# Antibody Fv substitutions against a colicin immunity protein

The target is a colicin immunity protein from Gammaproteobacteria: MNDVQNRRILALLDMLYNTLGNKTTCKVCHKYFILILSVMNNLTINYGTETSPELSGISYEDANALITELILFIEDVDAENHEAYPGHLNEIKRILNFAIAA

The starting Fv, numbered sequentially along each chain, is: VH: EVQLVESGGGLVQPGGSLRLSCAASGFSISDFVMHWVRQAPGKGLEWVAGIWSSKGSTYYADSVKGRFTISADTSKNTAYLQMNSLRAEDTAVYYCARANLGGYGGFAYWGQGTLVTVSS VL: DIQMTQSPSSLSASVGDRVTITCRASQFVRPFSLAWYQQKPGKAPKLLIYGASSLQSGVPSRFSGSGSGTDFTLTISSLQPEDFATYYCQQTRIRTRTFGQGTKVEIK

Here is the predicted structure of the unmutated complex.
């Protein structure tokens, strides 16, 4: 991935986290708020202690797919389309687990 | 350099069919969501369809859903719009467009357009 | 679907004038999902602004965008003869995209 993609992914993860956290009466949203927080914490633990995580193991193509997936997830949270959340999380974990493992 | 070239427009009778092509160069269409946008003579822009070929996802405007099919052949780096059950109101210039960064943001790249005329 | 309504539908202005075009969404639109285009007769549209306020590469700095929620604006700070065109806003959600109906700008 390039530097623009890396910054975009981290910004979208943060936006998704805050969007889920702001849905205070949505139990499914709260569940996924905790799950996304766990993903973000794992990135911080595995990629360093000082600054934003660097997602160096992700291809250019996978970075574009992840950016698109994060945008779709935010759109589905806005629409309260709860049925889509597990698929989005699974795709996010699949791509990021490759980056964590590398 | 990024280029998009539409082809396949023409005159067709109501109820007929036509297939448009969008040949892409300078990038792989598998990396982006590809879109069709149309503009009727003297009218505004209308988004028609989009394809995220790497995921196999397609998206359609309500006005064309069930009649139009967007597809891609990544080996030819070409997107297609199959238009069936055409109506007079489908008469427009059809543009191919590319979204930025996996579908985020506006359309920075457009083709020259191809004219479709649906008339008896 | 999200409807995008532009105002005015058309306007005439002199070179050097400040021009403001508005775009109103029927639902909340995130700023990162808002774009503006310029289109001249017989040409494909040209992206001016993405993310509500980010200037596309190669676009003159006299163009600017602002807004959030349901109300967005495009401003041309000092109208030039080459700015004769029709301007469109667009909500840029991945699953559906919706253009405003357009605003025609005529130069006197």
């Amino acid at each position: 991935m390039n530097d623009v993609q890396n910054r975009r992914i981290l910004a979208l993860l943060d936006m998704l986290y805050n969007t889920l956290g702001n849905k205070t009466t949505c139990k499914v949203c709260h569940k996924y708020f905790i799950l996304i927080l766990s993903v973000m914490n794992n990135l911080t633990i595995n990629y360093g202690t000082e600054t934003s995580p660097e997602l160096s193991g992700i291809s250019y193509e996978d970075a574009n797919a992840l950016i698109t997936e994060l945008i779709l997830f935010i759109e589905d949270v806005d629409a309260e389309n709860h049925e889509a959340y597990p698929g989005h999380l699974n795709e996010i974990k699949r791509i990021l687990n490759f980056a964590i493992a590398a | 350099e990024v280029q998009l070239v539409e082809s396949g427009g023409g005159l067709v009778q109501p109820g007929g069919s036509l297939r448009l092509s969008c040949a892409a160069s300078g990038f792989s269409i598998s990396d982006f969501v590809m879109h069709w946008v149309r503009q009727a003579p003297g009218k505004g822009l209308e988004w028609v369809a989009g394809i995220w070929s790497s995921k196999g996802s397609t998206y359609y405007a309500d006005s064309v859903k069930g009649r139009f099919t967007i597809s891609a052949d990544t080996s030819k780096n070409t997107a297609y719009l199959q238009m069936n059950s055409l109506r007079a109101e489908d008469t427009a210039v059809y543009y191919c467009a590319r979204a930025n960064l996996g579908g985020y943001g506006g359309f920075a790249y457009w083709g020259q357009g191809t004219l479709v005329t649906v008339s008896s | 679907d999200i409807q995008m309504t532009q105002s005015p539908s058309s306007l005439s202005a002199s070179v050097g004038d400040r021009v403001t075009i508005t775009c109103r969404a029927s639902q909340f639109v995130r700023p990162f999902s808002l774009a503006w285009y310029q289109q001249k007769p017989g040409k494909a549209p040209k992206l001016l602004i993405y993310g509500a306020s980010s200037l596309q590469s190669g676009v003159p700095s006299r163009f600017s965008g602002s807004g959030s929620g349901t109300d967005f604006t495009l401003t041309i700070s000092s109208l030039q003869p080459e700015d004769f065109a029709t301007y469109y806003c667009q909500q840029t959600r991945i699953r559906t995209r919706t253009f405003g109906q357009g605003t025609k700008v005529e130069i006197k």

All structures and outcomes here are computed predictions, not laboratory measurements.

## Heavy-chain Asp31→Glu and Gly102→Met

This pair is predicted to have essentially no effect on binding. Glu31 remains near the like-charged target Glu61 and gives up contacts with target Tyr60 and Asn64. Met102 trades a backbone hydrogen bond to target Thr68 for packing against Val4 and Gln5. Gains and losses may cancel, and the starting design remains the baseline.

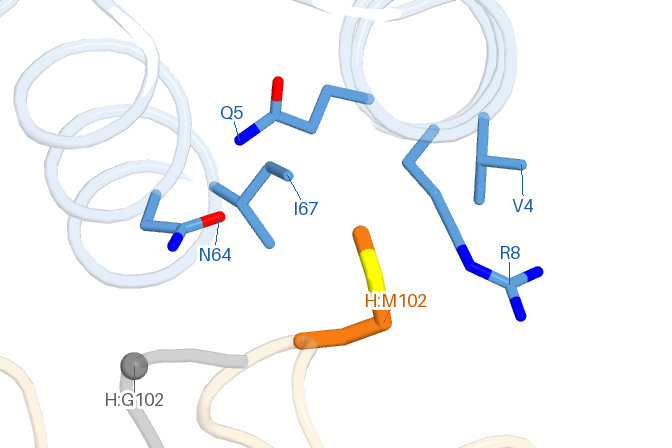
Heavy-chain Gly102→Met near target Val4 and Gln5, with the old side chain gray, the new one orange and target residues blue. These views use one predicted model apiece and draw its polar contacts as dashes; the text goes by what most predictions agree on, which may be fewer bonds.

## Heavy-chain Leu101→Ile and light-chain Arg30→Thr

Predicted binding deteriorates versus the baseline, and the variant has no reliable pose. Leu101 only grazes the target, whereas Arg30 in CDR-L1 hydrogen-bonds to target Thr19, lies against Ile74 and pairs with Asp78. Short, neutral threonine cannot form that salt bridge, making it the likelier cause.

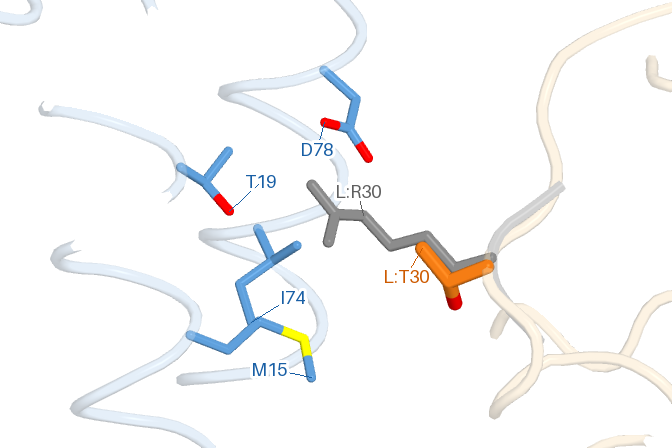
Light-chain Arg30→Thr near target Thr19, Ile74 and Asp78.

## Heavy-chain Asp31→Arg, Val33→Ile and Leu101→Tyr, with light-chain Arg30→Tyr

This variant merits a look because it improves predicted binding. In a shifted pose, Arg31 brings positive charge to an acidic patch and forms a salt bridge with target Asp62. Ile33 reaches target Thr68, while the larger Tyr101 in CDR-H3 packs against Thr44, Tyr60, Asn64 and Ile67. Light-chain Tyr30 gives up target Asp78 but hydrogen-bonds to target His30. Their separate contributions are unknown, and all four enter the baseline.

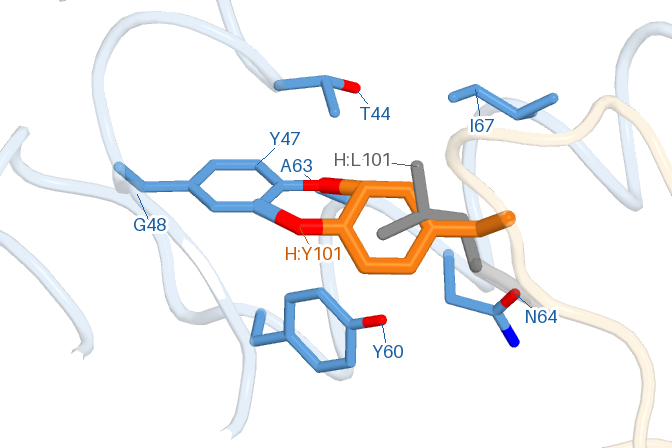
Heavy-chain Leu101→Tyr among target Thr44, Tyr60, Asn64 and Ile67.

## Heavy-chain Trp52→Arg and Tyr104→Phe, with light-chain Thr92→Ala and Ile94→Pro

These substitutions render the binder much less potent in the prediction. Arg52 pairs with target Glu69, but heavy-chain Lys55 loses that same partner, and tryptophan's packing on Ala65 and Thr68 disappears. Phe104 moves from target Leu37 and Asn41 to Ile67 and Ile71. Pro94, lacking an amide hydrogen, loses the backbone bond to target Glu75. Position 92 makes no lasting contact either way.

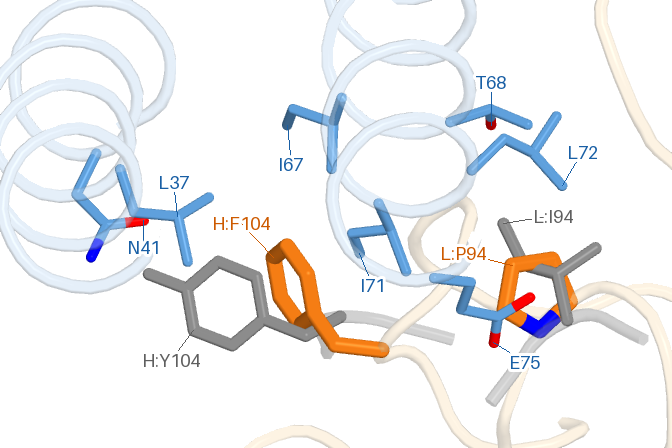
Light-chain Ile94→Pro and heavy-chain Tyr104→Phe near target Asn41, Ile71 and Glu75.

## Heavy-chain Phe32→Leu, with light-chain Phe32→Ile, Arg93→Tyr and Ile94→Met

This set may render the binder far less potent than the baseline, and the prediction settles on no pose. Heavy-chain Phe32 normally covers target Tyr60, Glu61 and Asn64, and light-chain Phe32 covers Leu37 and Ile74. Arg93 pairs with target Asp78, while Ile94 sits on Thr68, Ile71 and Leu72. Removing both rings and a charge plausibly disrupts too much at once.

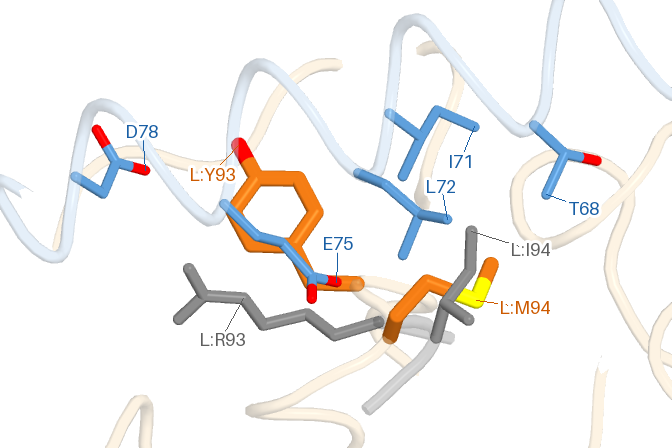
Light-chain Ile94→Met and Arg93→Tyr near target Ile71, Leu72 and Asp78.

## Heavy-chain Arg31→Asp and light-chain Phe32→Tyr

When these enter the baseline, predicted binding is weakened. Asp31 forfeits the salt bridge to target Asp62 and puts negative charge beside Glu61 again. Tyr32 keeps its predecessor's packing and adds target Ile71, so the charge reversal is the more plausible explanation.

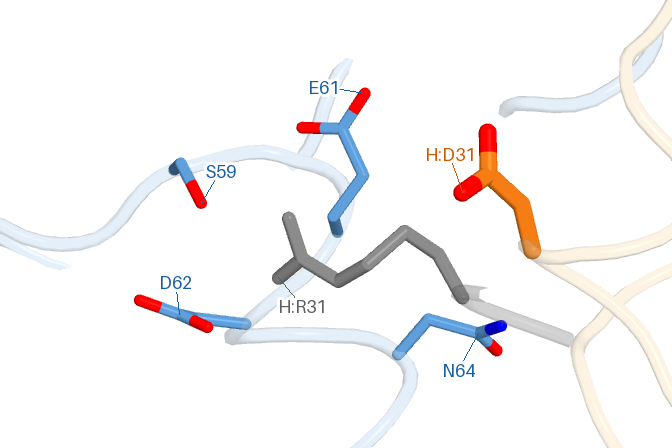
Heavy-chain Arg31→Asp beside target Glu61, Asp62 and Asn64.

## Light-chain Tyr30→Ile and Arg93→Trp

This pair greatly weakens predicted binding, leaving no dependable pose. Isoleucine cannot reproduce the hydrogen bond from Tyr30 to target His30, nor tryptophan the salt bridge from Arg93 to target Asp78. Hydrophobic replacements probably suit this polar edge poorly.

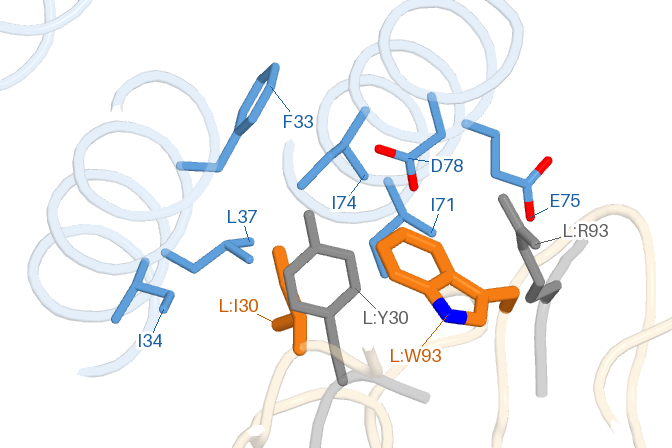
Light-chain Tyr30→Ile and Arg93→Trp near target Ile74, Glu75 and Asp78.

## Heavy-chain Phe32→Thr and Tyr109→Phe, with light-chain Tyr30→Ala

Modelled binding falls below the baseline. Thr32 loses the ring's packing on target Tyr60, Glu61 and Asn64, and Ala30 reaches neither target His30 nor Ile74. Position 109 loses only a glancing contact with target Glu50, so the smaller side chains likely matter more.

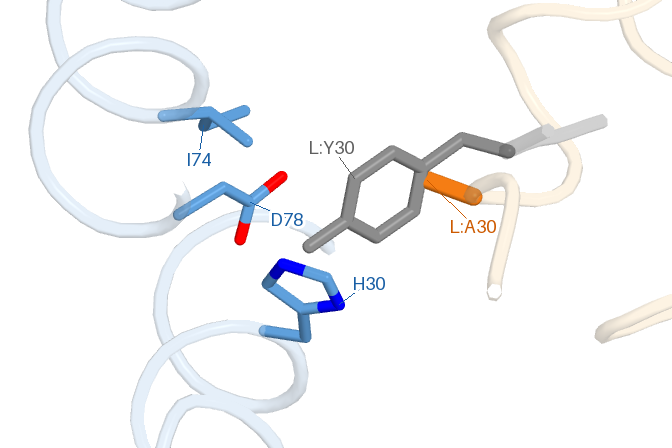
Light-chain Tyr30→Ala near target His30 and Ile74.

## Heavy-chain Arg98→Leu and Tyr101→Asn, with light-chain Phe32→Tyr and Arg95→Pro

This variant deserves attention because it severely impairs predicted binding. No trustworthy pose emerges. It removes the charges that pair Arg98 with target Glu50 and Arg95 with Glu75 and Asp76, along with the Tyr101 ring against Tyr60 and Ile67. Tyr32 adds a hydroxyl near target Leu37 and Ile74. No single cause can be separated out.

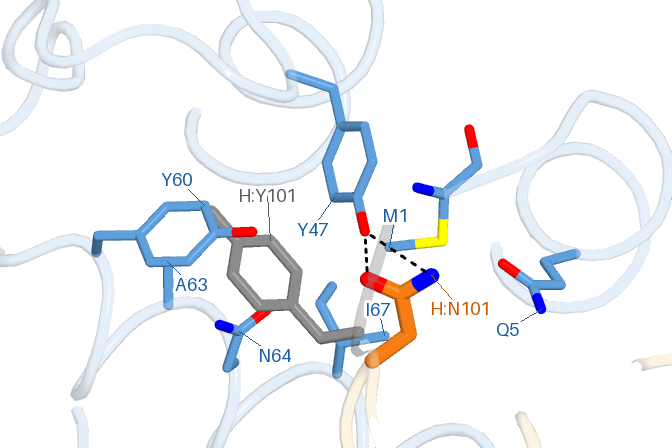
Heavy-chain Tyr101→Asn near target Tyr60, Asn64 and Ile67.

## Heavy-chain Phe27→His and light-chain Arg93→Ser

These substitutions leave the binder less potent in the model. Ser93 hydrogen-bonds to target Glu75 but loses the salt bridge to Asp78, probably a poor exchange on an acidic surface. His27 drops only a marginal contact with target Glu50.

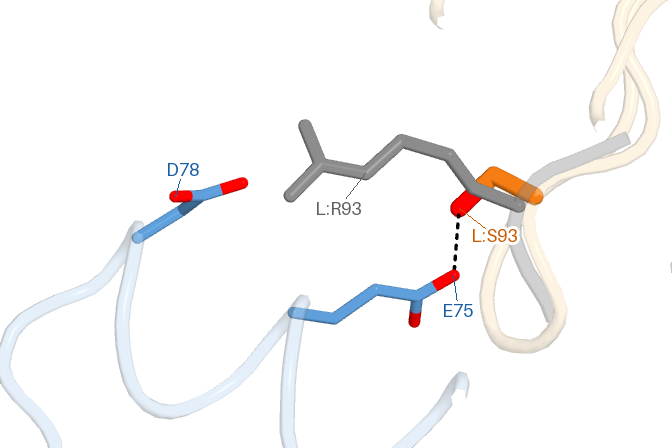
Light-chain Arg93→Ser beside target Glu75 and Asp78.

## Heavy-chain Gly102→Pro and light-chain Tyr30→Arg

This pair may make the binder more potent than the baseline, according to the prediction. Pro102 packs against target Asn64 and could stiffen CDR-H3. Arg30 recovers target Thr19 and Asp78 and also lies against Met15. The pose shifts, bringing light-chain Phe32 onto target Leu12 and Met15, although heavy-chain Arg31 loses its bonds to Asp62 and Asn64. Both substitutions are carried forward.

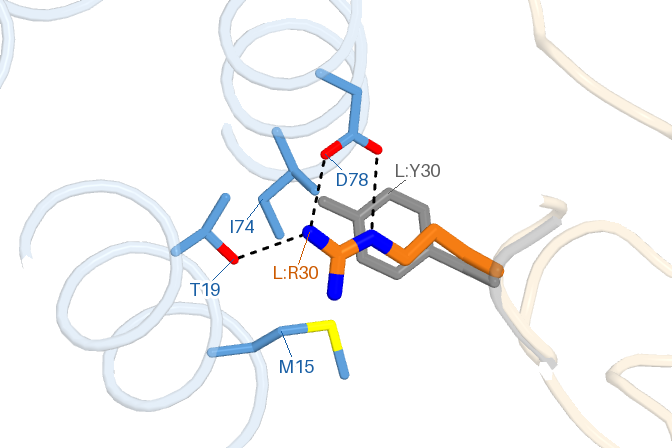
Light-chain Tyr30→Arg among target Met15, Thr19, Ile74 and Asp78.

## Light-chain Ile94→Val and Arg95→Tyr

With these CDR-L3 substitutions in the baseline, predicted binding is weakened. The shorter Val94 keeps target Leu72 but loses Ile71 and the backbone bond to Glu75. Tyr95 replaces the salt bridge to target Asp76 with packing and a neutral hydrogen bond. Either loss could contribute.

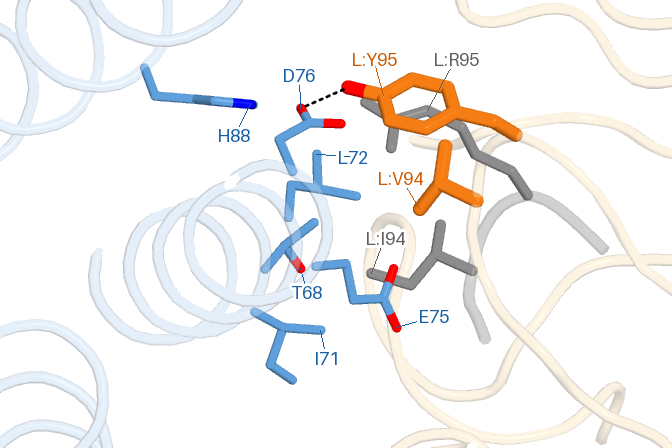
Light-chain Ile94→Val and Arg95→Tyr near target Ile71, Leu72 and Asp76.

## Light-chain Phe28→His and Arg95→Tyr

This pair weakens computed binding. His28 loses only a faint contact with target Asp78. Tyr95 again gives up the salt bridge to target Asp76, and neighboring Ile94 slips off Ile71. The shared substitution suggests that position 95 needs its charge, though it is never changed alone.

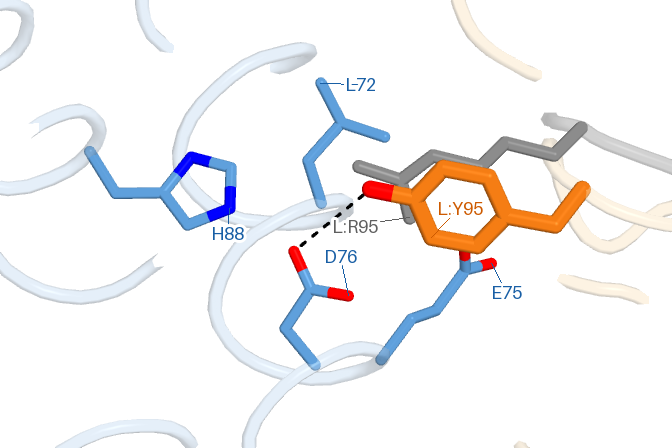
Light-chain Arg95→Tyr near target Glu75 and Asp76.

## Heavy-chain Pro102→Gly, with light-chain Val29→Ile, Arg30→Tyr and Thr96→Ser

Predicted binding declines against the baseline. Gly102 only brushes the target, and Tyr30 returns to target His30, with a hydrogen bond replacing the salt bridge to Asp78. The pose shifts, and light-chain Phe32 leaves target Leu12. Positions 29 and 96 make no stable contact, so the result supports keeping Pro102 and Arg30 together.

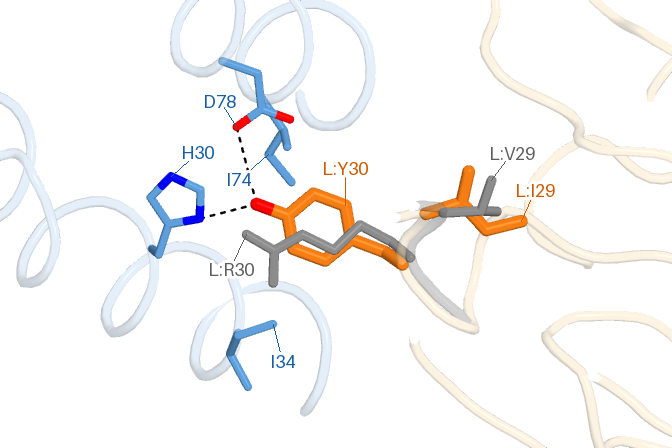
Light-chain Arg30→Tyr and Val29→Ile near target His30, Ile74 and Asp78.

## Heavy-chain Tyr104→Glu and light-chain Arg95→Lys

This variant is worth examining because it impairs predicted binding. Lys95 preserves the salt bridge to target Asp76, which points toward position 104. There, tyrosine hydrogen-bonds to target Arg8 and packs on Ile67 and Ile71, whereas glutamate scarcely reaches Arg8 or Ile71. A ring appears more useful here than a complementary charge.

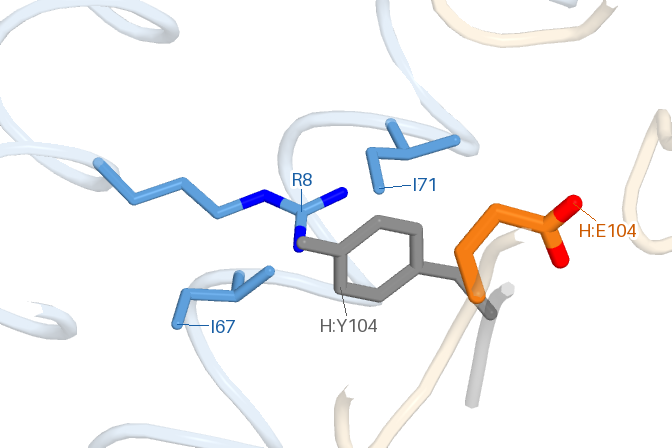
Heavy-chain Tyr104→Glu near target Arg8, Ile67 and Ile71.

## Heavy-chain Ser28→Thr, Asn100→Asp and Tyr104→Phe

These substitutions render the binder far more potent in the prediction. Asp100 gains a hydrogen bond to target Tyr60, Phe104 packs against Arg8 and Leu12, and Thr28 stays clear of the target. The pose shifts, restoring the bonds from heavy-chain Arg31 to target Asp62 and Asn64 and the packing of heavy-chain Phe32 on Tyr60. Phe104 also appears in an earlier, much poorer variant, so its value may depend on context. All three join the baseline.

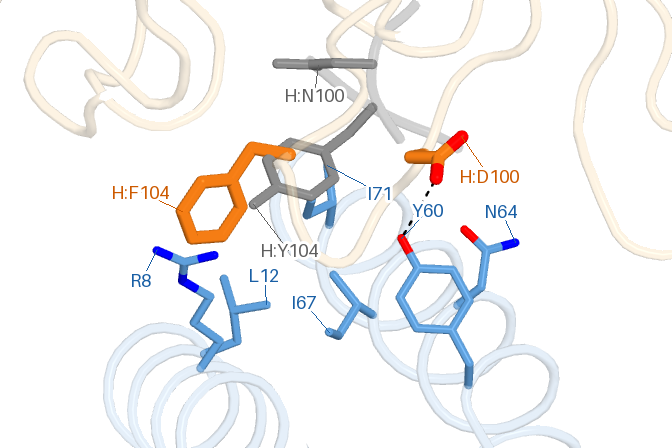
Heavy-chain Tyr104→Phe and Asn100→Asp near target Arg8, Leu12 and Tyr60.

## Heavy-chain Arg31→Tyr, with light-chain Tyr50→His and Arg93→Trp

Relative to the baseline, this set may leave the binder far less potent, as modelled. His50 keeps the framework's hydrogen bond to target Arg8, and Trp93 extends its packing from Glu75 to Asp78 and Ala79. Tyr31, however, loses the bonds to target Asp62 and Asn64, and the shifted pose pulls heavy-chain Phe32 off its patch. Added aromatic contact apparently cannot replace this CDR-H1 anchor.

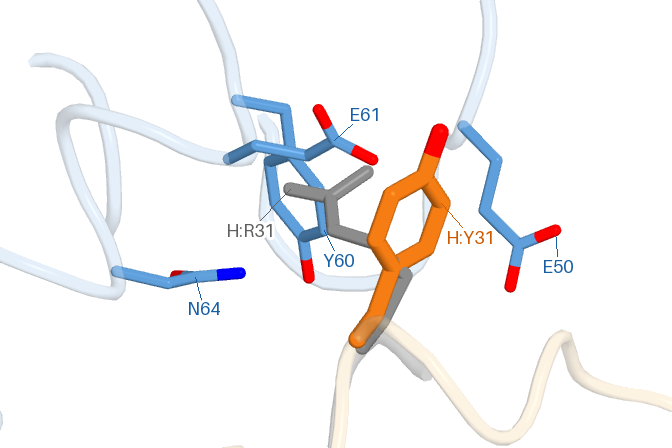
Heavy-chain Arg31→Tyr near target Glu50, Tyr60 and Glu61.

## Heavy-chain Arg98→Gln and light-chain Phe32→Leu

When this pair is introduced, predicted binding is greatly weakened. Gln98 loses only a light touch on target Tyr60. Leu32 keeps target Ile71 but leaves Leu12, Met15 and Ile74 for Leu16 and Thr19. The pose shifts, and heavy-chain Phe32 loses target Tyr60 and Glu61. The light-chain ring may hold the Fv in register, though Arg98 could also support CDR-H3.

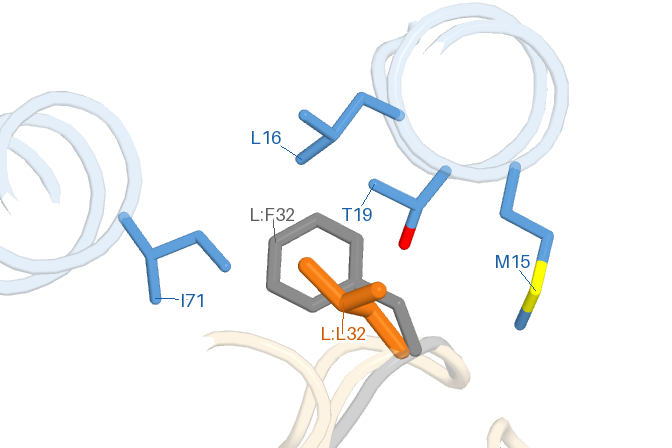
Light-chain Phe32→Leu near target Leu16, Thr19 and Ile71.

## The final design

The best design is the baseline established by heavy-chain Ser28→Thr, Asn100→Asp and Tyr104→Phe. It also carries heavy-chain Arg31, Ile33, Tyr101 and Pro102, with the original light chain. Its modelled interface is confident, and its predicted binding is far better than the starting design's.

Its sequence is: VH: EVQLVESGGGLVQPGGSLRLSCAASGFTISRFIMHWVRQAPGKGLEWVAGIWSSKGSTYYADSVKGRFTISADTSKNTAYLQMNSLRAEDTAVYYCARADYPGFGGFAYWGQGTLVTVSS VL: DIQMTQSPSSLSASVGDRVTITCRASQFVRPFSLAWYQQKPGKAPKLLIYGASSLQSGVPSRFSGSGSGTDFTLTISSLQPEDFATYYCQQTRIRTRTFGQGTKVEIK

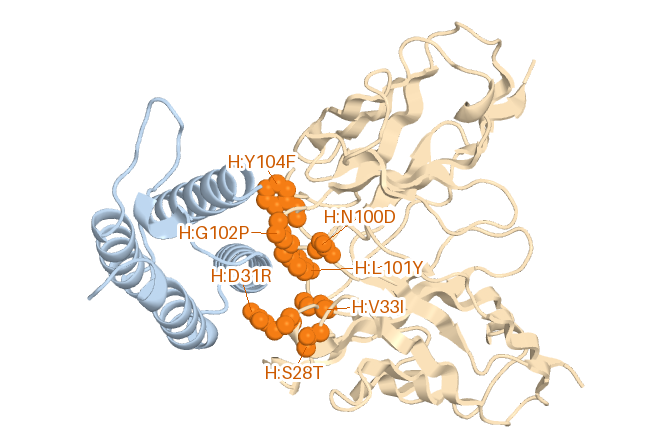
The final complex, with the target pale blue, the binder pale orange and side chains that differ from the start as orange spheres.

## What this target wants

The predictions favor rings and hydrophobic side chains across the target's helical face. Light-chain Phe32 covers target Leu12, Met15, Ile71 and Ile74, while light-chain Ile94 and heavy-chain Trp52 share Thr68 and Leu72. Heavy-chain Phe32, Tyr101 and Pro102 surround target Asn64, and Asp100 hydrogen-bonds to nearby Tyr60. Heavy-chain Phe104 and light-chain Tyr50 engage target Arg8.

At the acidic edges, they favor positive charge. Heavy-chain Arg31 and Lys55 pair with target Asp62 and Glu69, and light-chain Arg30 and Arg95 with Asp78 and Asp76. Light-chain Arg93 lies against target Glu75.

They argue against an acid at heavy-chain position 31 or 104, against shrinking either Phe32 or light-chain Ile94, and against neutral replacements for these arginines. Every variant combines substitutions, so each single-position preference remains an inference.